Interviewer: How does an antibody grip a sheet that exposes aromatic rings among polar and charged groups? The target is a cold-shock domain (CSD) protein from Aspergillus.

Target sequence: MPQGVVVFFDPQGYGVISQDSSEQKFPFYGTDIVVGEDEEPSFPHPTTKVQFEVEEQDGQKLAVKIKFIN

Starting antibody Fv: VH: EVQLVESGGGLVQPGGSLRLSCAASGFSLGFDIIHWVRQAPGKGLEWVAATLASRGITTYADSVKGRFTISADTSKNTAYLQMNSLRAEDTAVYYCARGIILDEAAMDYWGQGTLVTVSS VL: DIQMTQSPSSLSASVGDRVTITCRASQSIYDVLAWYQQKPGKAPKLLIYSASTLQSGVPSRFSGSRSGTDFTLTISSLQPEDFATYYCQQTYNGYTFGQGTKVEIK

Computed backbone of the complex, before any changes:
Amino acid sequence: MPQGVVVFFDPQGYGVISQDSSEQKFPFYGTDIVVGEDEEPSFPHPTTKVQFEVEEQDGQKLAVKIKFIN
Amino acid sequence: EVQLVESGGGLVQPGGSLRLSCAASGFSLGFDIIHWVRQAPGKGLEWVAATLASRGITTYADSVKGRFTISADTSKNTAYLQMNSLRAEDTAVYYCARGIILDEAAMDYWGQGTLVTVSS
Amino acid sequence: DIQMTQSPSSLSASVGDRVTITCRASQSIYDVLAWYQQKPGKAPKLLIYSASTLQSGVPSRFSGSRSGTDFTLTISSLQPEDFATYYCQQTYNGYTFGQGTKVEIK
Repeated sequence: MPQGVVVFFDPQGYGVISQDSSEQKFPFYGTDIVVGEDEEPSFPHPTTKVQFEVEEQDGQKLAVKIKFIN
Repeated sequence: EVQLVESGGGLVQPGGSLRLSCAASGFSLGFDIIHWVRQAPGKGLEWVAATLASRGITTYADSVKGRFTISADTSKNTAYLQMNSLRAEDTAVYYCARGIILDEAAMDYWGQGTLVTVSS
Repeated sequence: DIQMTQSPSSLSASVGDRVTITCRASQSIYDVLAWYQQKPGKAPKLLIYSASTLQSGVPSRFSGSRSGTDFTLTISSLQPEDFATYYCQQTYNGYTFGQGTKVEIK
């Protein structure tokens, strides 16, 4: 399961994650953040640690199923 | 090659309306951030509006909220700025610009600009 | 709203000079800042994004740096084509530009 950090997140609902091991960057959308049933959504500030999956759409690789860790 | 071409500028009276177009080529407009930025004569840059059409996201500067509407027609690869209730202070060259998410929506390609003059 | 205070508003310099332009954010924007160059009658050109990342095709004499909420654009050796107006822009929350810095020939 890839892990990384949020580099940037616009409050409008899009951002960038940098993968820890590769430093490869992936765009993501706020709607792809997975929140537990009893949890309030947290704002993905820069430096927020995440785990995620990579999905290819229209020739672009996106971070999806994003979970905050720690 | 990435290109943006603005059109639709002109002379309009205060209280009037004008619709600007931004025709994009070399990329699919709906997946990038499309901005409108204006520059009054002899003045600095002022961001006006942005859209990420594939996600239905729109954002406006406070100075234009309620008067301007940004939209896109992805089948024509074109963004629009509908400007209503125009005021003299809206006089400016209007640019459209592209920002890609990976570059934090920084504006890497700009059109040539189209002049809007609001005057009696 | 996040305000970007840019200084100086103008400066005069000679070819070969080291030029430094600063921009201060009214709150933390992390590294989410871009720099642009604009020549009269032309659209702006992106120089730097993420505070220090050089856009493709931009000469290496341009560099950007950050200290807290203070951001700096440096031109290490000014060239004739560098006489222009420079703008910073935050893209962290909204897309606010600084007021601009005009770099003129001395």

Designer: It has to cover the rings while accommodating their polar neighbours. All structures and binding changes here are computed predictions, not measurements. H: and L: mark the antibody's heavy and light chains, each numbered sequentially; unprefixed residues are the target's. The parent is the best design so far.

Interviewer: What does L:Y92H+L:N93D do in the third light-chain loop?

Designer: L:Tyr92 grazes several residues, including Phe8 and Pro46, and L:Asn93 rests on Pro11. Predicted binding is stronger, so both mutations stay. L:His92 settles against Pro46, while L:Asp93 keeps Pro11. The smaller ring may fit better, but this trial cannot divide the credit.

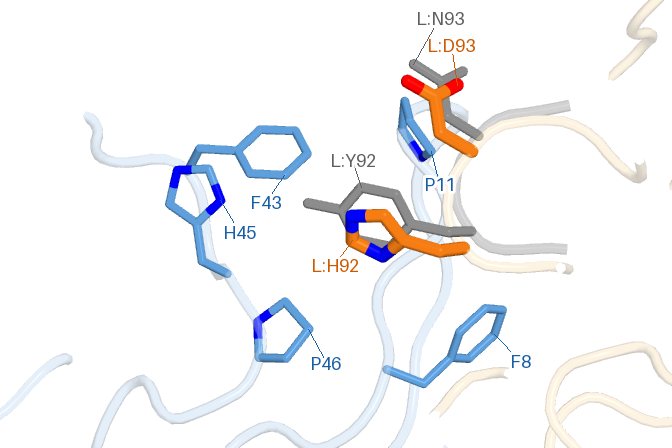
L:Y92H+L:N93D near Phe8, Pro11 and Pro46, with old side chains gray, new ones orange and target residues blue. Each close-up shows one of several predicted models, with close polar atoms joined by dashes; some don't hold up in repeat predictions, and the text doesn't count them.

Interviewer: And H:G56N+H:D103K?

Designer: Neither H:Gly56, in the second heavy-chain loop, nor H:Asp103, in the third, touches the target steadily. The modelled interface improves, and both mutations join the parent. The new residues make no steady contact either, so contacts do not explain the gain.

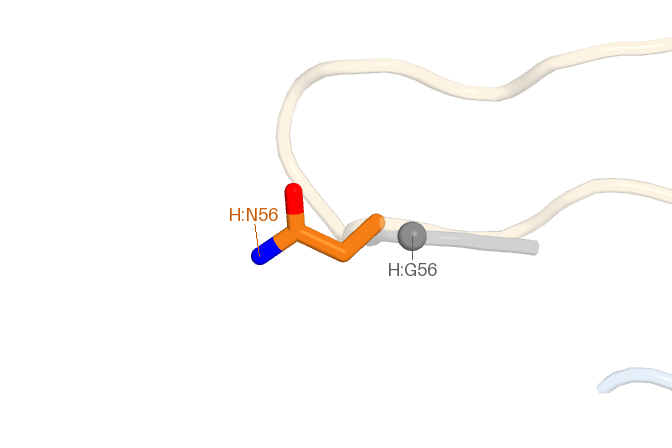
H:G56N, with no target residue close enough to be drawn.

Interviewer: What about H:R55I+H:I57V in that second loop?

Designer: H:Arg55 lies against Tyr29, and H:Ile57 against Gln12. Predicted binding is much weaker, and the parent stands. Both replacements keep those partners and add Tyr14, but H:Leu102 loses Val16 and Pro27, and L:Tyr30 loses Pro46. Local gains seem to come at the expense of packing elsewhere.

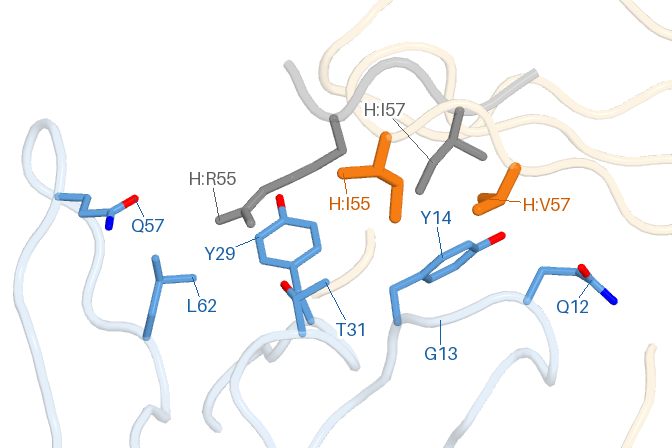
H:R55I+H:I57V beside Gln12, Tyr14, Tyr29 and Thr31.

Interviewer: How does L:V32N fare?

Designer: L:Val32, in the first light-chain loop, sits against Phe8. This mutation is predicted to boost binding and is carried forward. L:Asn32 trades that contact for a hydrogen bond to the backbone of Val7, while L:Tyr30 gains Thr47 and H:Ile57 gains Tyr14. A short amide probably suits the spot because it can satisfy an exposed backbone group, which valine's side chain cannot.

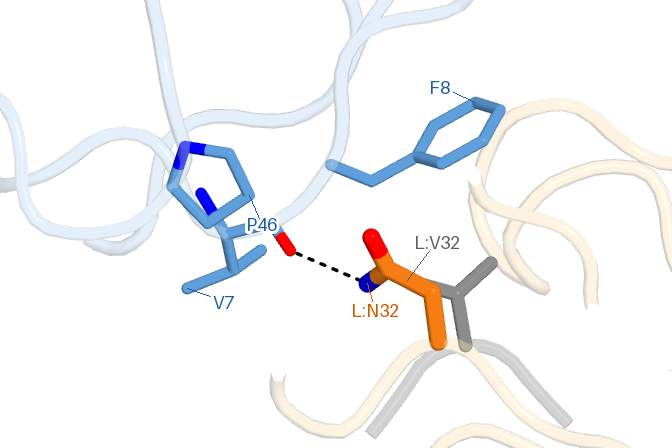
L:V32N beside Val7, Phe8 and Pro46.

Interviewer: What happens with L:N32M+L:T91Y?

Designer: L:Asn32 holds that backbone bond, and L:Thr91, in the third light-chain loop, only brushes Phe8. The modelled interface deteriorates sharply, so neither is kept. Both new side chains meet Phe8, and L:Met32 also reaches Pro46, but the backbone bond disappears and L:His92 loses Pro46. Extra bulk apparently makes a poor substitute.

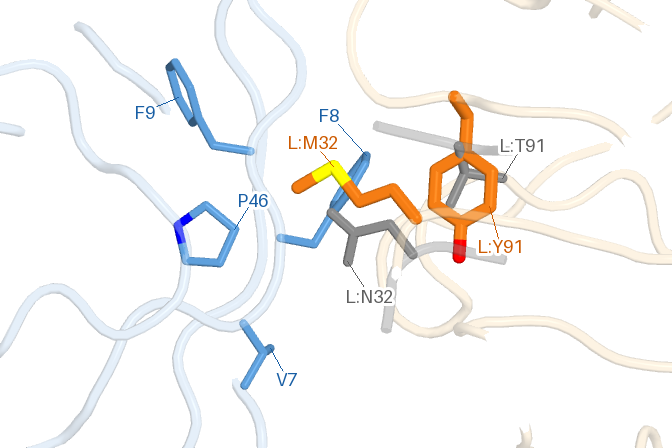
L:N32M+L:T91Y around Val7, Phe8 and Pro46.

Interviewer: Take H:I101D+L:Y30F.

Designer: H:Ile101, in the third heavy-chain loop, nestles among Tyr14, Pro27 and Tyr29; L:Tyr30, in the first light-chain loop, covers Pro46 and Thr47. Predicted binding is greatly reduced, and the pair is dropped. No reliable bound arrangement emerges. Burying a carboxylate among rings is a plausible cause, though the missing tyrosine hydroxyl could contribute.

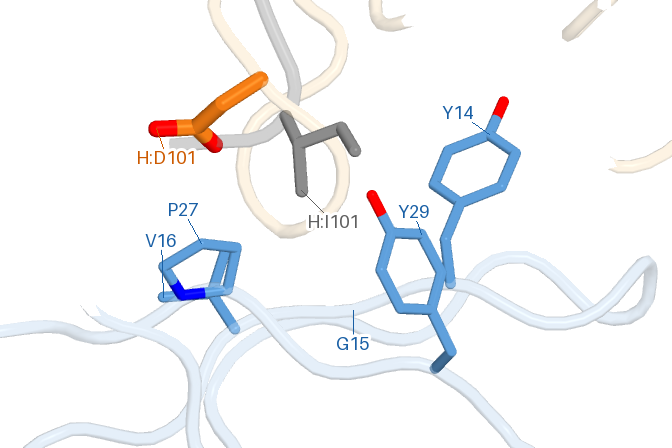
H:I101D laid onto the parent's pose, near Tyr14, Pro27 and Tyr29.

Interviewer: What of H:I33N+H:E104I?

Designer: H:Ile33, in the first heavy-chain loop, contacts Tyr14, and H:Glu104, in the third, contacts Phe8. Together the mutations are predicted to diminish binding greatly and are discarded. H:Asn33 hydrogen-bonds to Tyr14 and H:Ile104 still meets Phe8, yet H:Ile57 loses Tyr14, H:Ile101 loses Pro27, and H:Arg55 loses its hydrogen bond to Thr31. The new bond may not repay the disturbed packing.

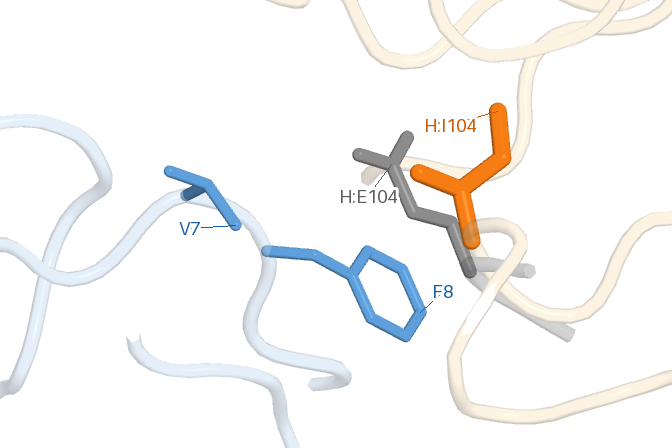
H:E104I beside Val7 and Phe8.

Interviewer: And H:I101F+H:E104P, within one loop?

Designer: H:Ile101 occupies the patch between Tyr14, Pro27 and Tyr29, with H:Glu104 on Phe8. Predicted binding is far weaker, leaving the parent in place. The variant has no dependable pose from which to read contacts. Phenylalanine may be too large, or proline may distort the loop.

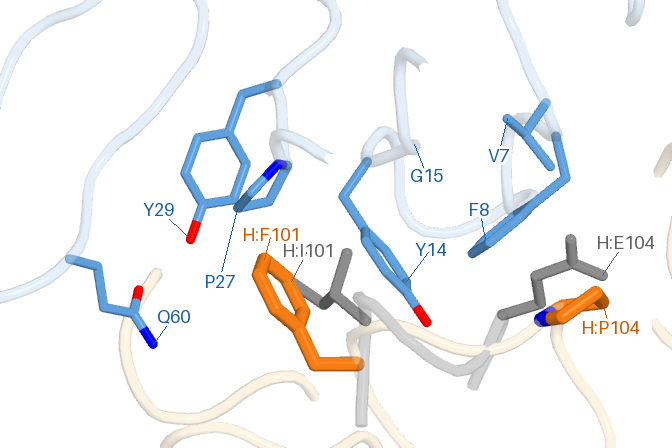
H:I101F+H:E104P near Phe8, Tyr14, Pro27 and Tyr29.

Interviewer: How about H:E104R+L:Y30R?

Designer: They replace the glutamate on Phe8 and the tyrosine on Pro46 and Thr47. The modelled interface deteriorates badly, so both are set aside. The antibody shifts: H:Arg104 retains Phe8, L:Arg30 merely skims Phe9, and H:Leu52 moves from Tyr14 to Tyr29. Losing the ring against Pro46 may unseat it, as might the added positive charge.

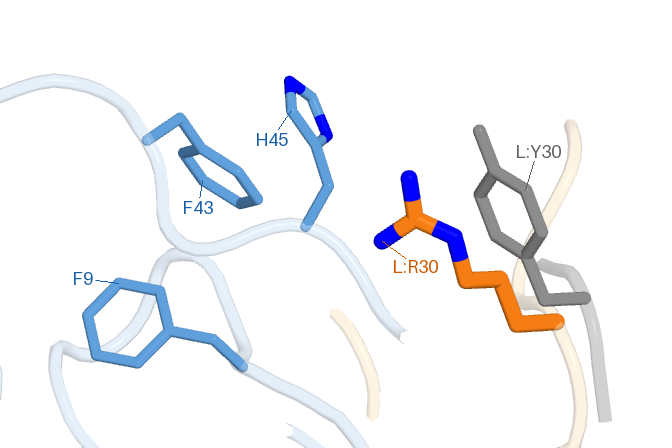
L:Y30R near Phe9, Phe43 and His45, with the old binder laid onto the new pose.

Interviewer: What does H:F31Y+L:Y30R give?

Designer: H:Phe31, in the first heavy-chain loop, hardly reaches Asp58, while L:Tyr30 covers Pro46 and Thr47. Predicted binding is strongly reduced, and the parent remains. H:Tyr31 stays peripheral, L:Arg30 keeps only Thr47, and L:Asp93 loses Pro11. Arginine is the likelier culprit, since aromatic rings stack well on proline, but it is never tested alone.

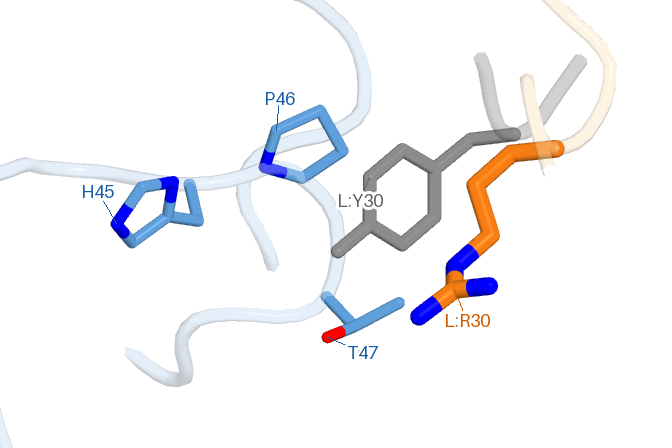
L:Y30R beside His45, Pro46 and Thr47.

Interviewer: Consider H:L102V+L:Y30S.

Designer: H:Leu102, in the third heavy-chain loop, spans Val16, Lys25, Phe26 and Pro27, and L:Tyr30 again starts on Pro46 and Thr47. Much weaker binding is predicted, so neither is adopted. H:Val102 loses Val16 and Phe26, and L:Ser30 loses Thr47. Both probably lack the reach to cover their patches.

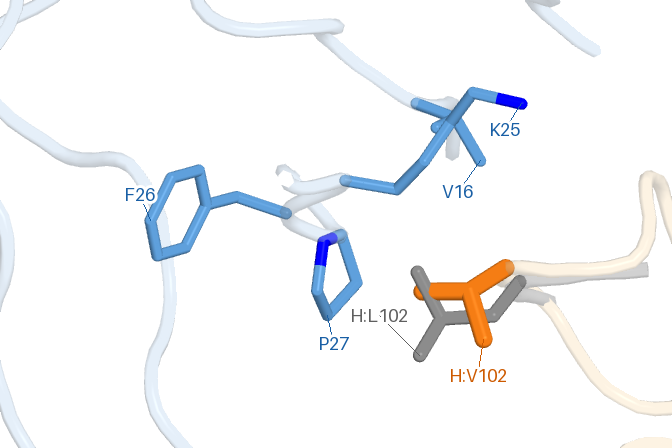
H:L102V beside Val16, Lys25, Phe26 and Pro27.

Interviewer: What about H:N56G+L:H92Y, which restores two starting residues?

Designer: H:Asn56 has no steady partner, and L:His92 leans on Pro46. Predicted binding is essentially unchanged, and the parent is retained. H:Gly56 stays out of contact, and L:Tyr92 also sits on Pro46, so either ring seems to serve. The earlier gains may owe more to L:Asp93 and H:Lys103, though neither is isolated.

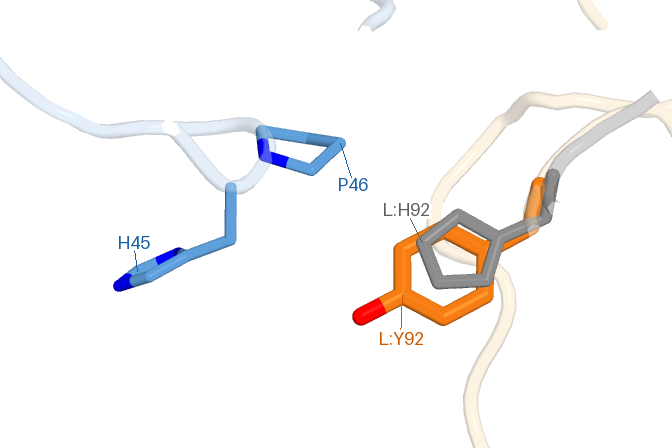
L:H92Y beside His45 and Pro46.

Interviewer: And H:F31Q?

Designer: H:Phe31 has just that glancing contact with Asp58. The modelled interface is about as good as before, and the parent stays. H:Gln31 touches nothing steadily, suggesting the ring contributes little. The bond from H:Arg55 to Thr31 also disappears, so it may be dispensable.

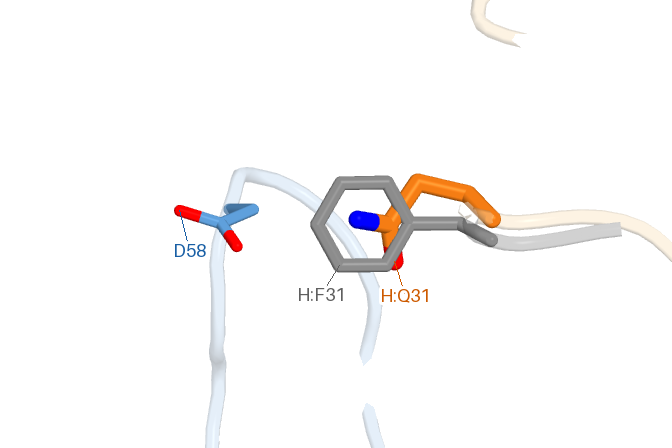
H:F31Q near Asp58.

Interviewer: What comes of H:I33F+H:T59D?

Designer: H:Ile33 touches Tyr14, and H:Thr59, in the second heavy-chain loop, touches Gln12. The pair is predicted to diminish binding severely and is rejected. Both contacts survive, but H:Asp59 lies close to the negatively charged Asp10, H:Leu52 loses Tyr14, and H:Ile57 loses Gln12. Charge repulsion and crowding by H:Phe33 could each contribute.

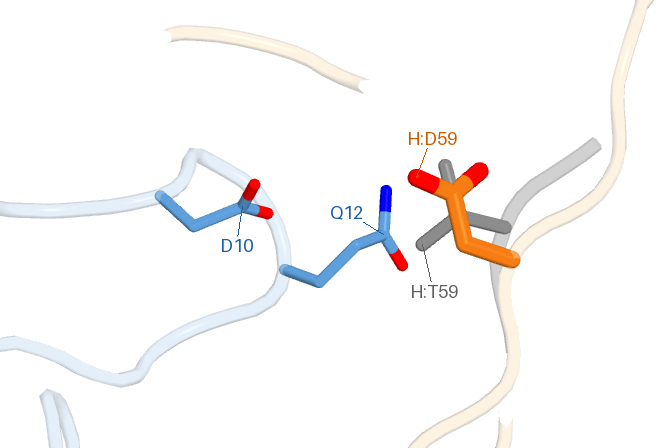
H:T59D beside Asp10 and Gln12.

Interviewer: How does H:I101P+L:Y95G fare?

Designer: H:Ile101 fits against Tyr14, Pro27 and Tyr29, while L:Tyr95, in the third light-chain loop, hydrogen-bonds to Asp10 and Tyr14. Predicted binding is far weaker, and neither mutation stays. H:Pro101 only grazes Phe8 and Val16, and L:Gly95 has no steady contact. Losing nonpolar packing and both hydrogen bonds together probably explains the drop.

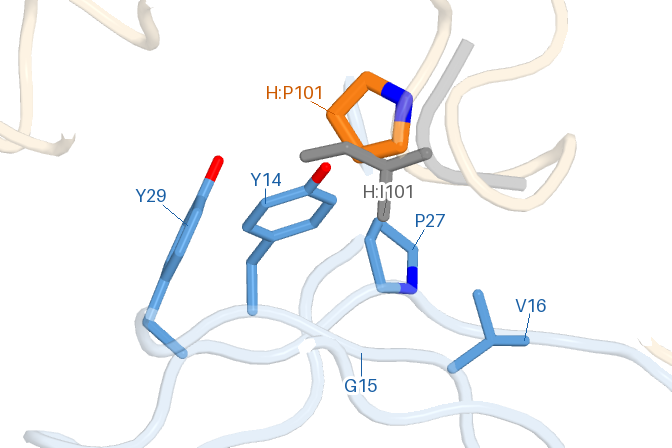
H:I101P near Tyr14, Val16, Pro27 and Tyr29.

Interviewer: Which design comes out best?

Designer: The one carrying H:G56N+H:D103K+L:V32N+L:Y92H+L:N93D. Its predicted binding is much stronger than the starting antibody's, and its interface is modelled with confidence.

Final Fv: VH: EVQLVESGGGLVQPGGSLRLSCAASGFSLGFDIIHWVRQAPGKGLEWVAATLASRNITTYADSVKGRFTISADTSKNTAYLQMNSLRAEDTAVYYCARGIILKEAAMDYWGQGTLVTVSS VL: DIQMTQSPSSLSASVGDRVTITCRASQSIYDNLAWYQQKPGKAPKLLIYSASTLQSGVPSRFSGSRSGTDFTLTISSLQPEDFATYYCQQTHDGYTFGQGTKVEIK

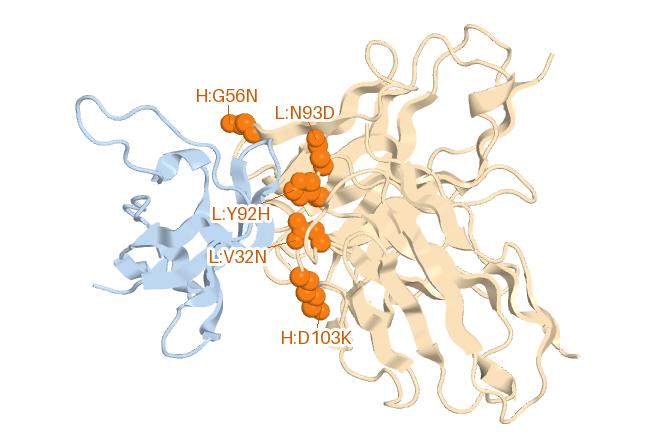
The final complex, with the target pale blue, the binder pale orange and side chains that differ from the start as orange spheres.

Interviewer: So what does this target want from a binder?

Designer: The predictions favor aliphatic side chains over its nonpolar centre: H:Ile101 among Tyr14, Pro27 and Tyr29, H:Leu102 reaching Val16 and Phe26, and H:Ile33, H:Leu52 and H:Ile57 around Tyr14. They favor hydrogen-bonding partners alongside, with L:Asn32 at the Val7 backbone and L:Tyr95 at Asp10 and Tyr14. Pro46 suits the rings of L:Tyr30 and either L:His92 or L:Tyr92. H:Arg55 on Tyr29, H:Glu104 on Phe8 and L:Asp93 on Pro11 are worth retaining, while H:Phe31 looks replaceable.

They disfavor charge, proline or a large ring in place of H:Ile101, shortening H:Leu102, replacing L:Tyr30, adding light-chain bulk around Phe8, and placing an acid beside Asp10. These cautions come from paired mutations, so each is an inference; the best-isolated gain is the small amide that reaches the target's backbone.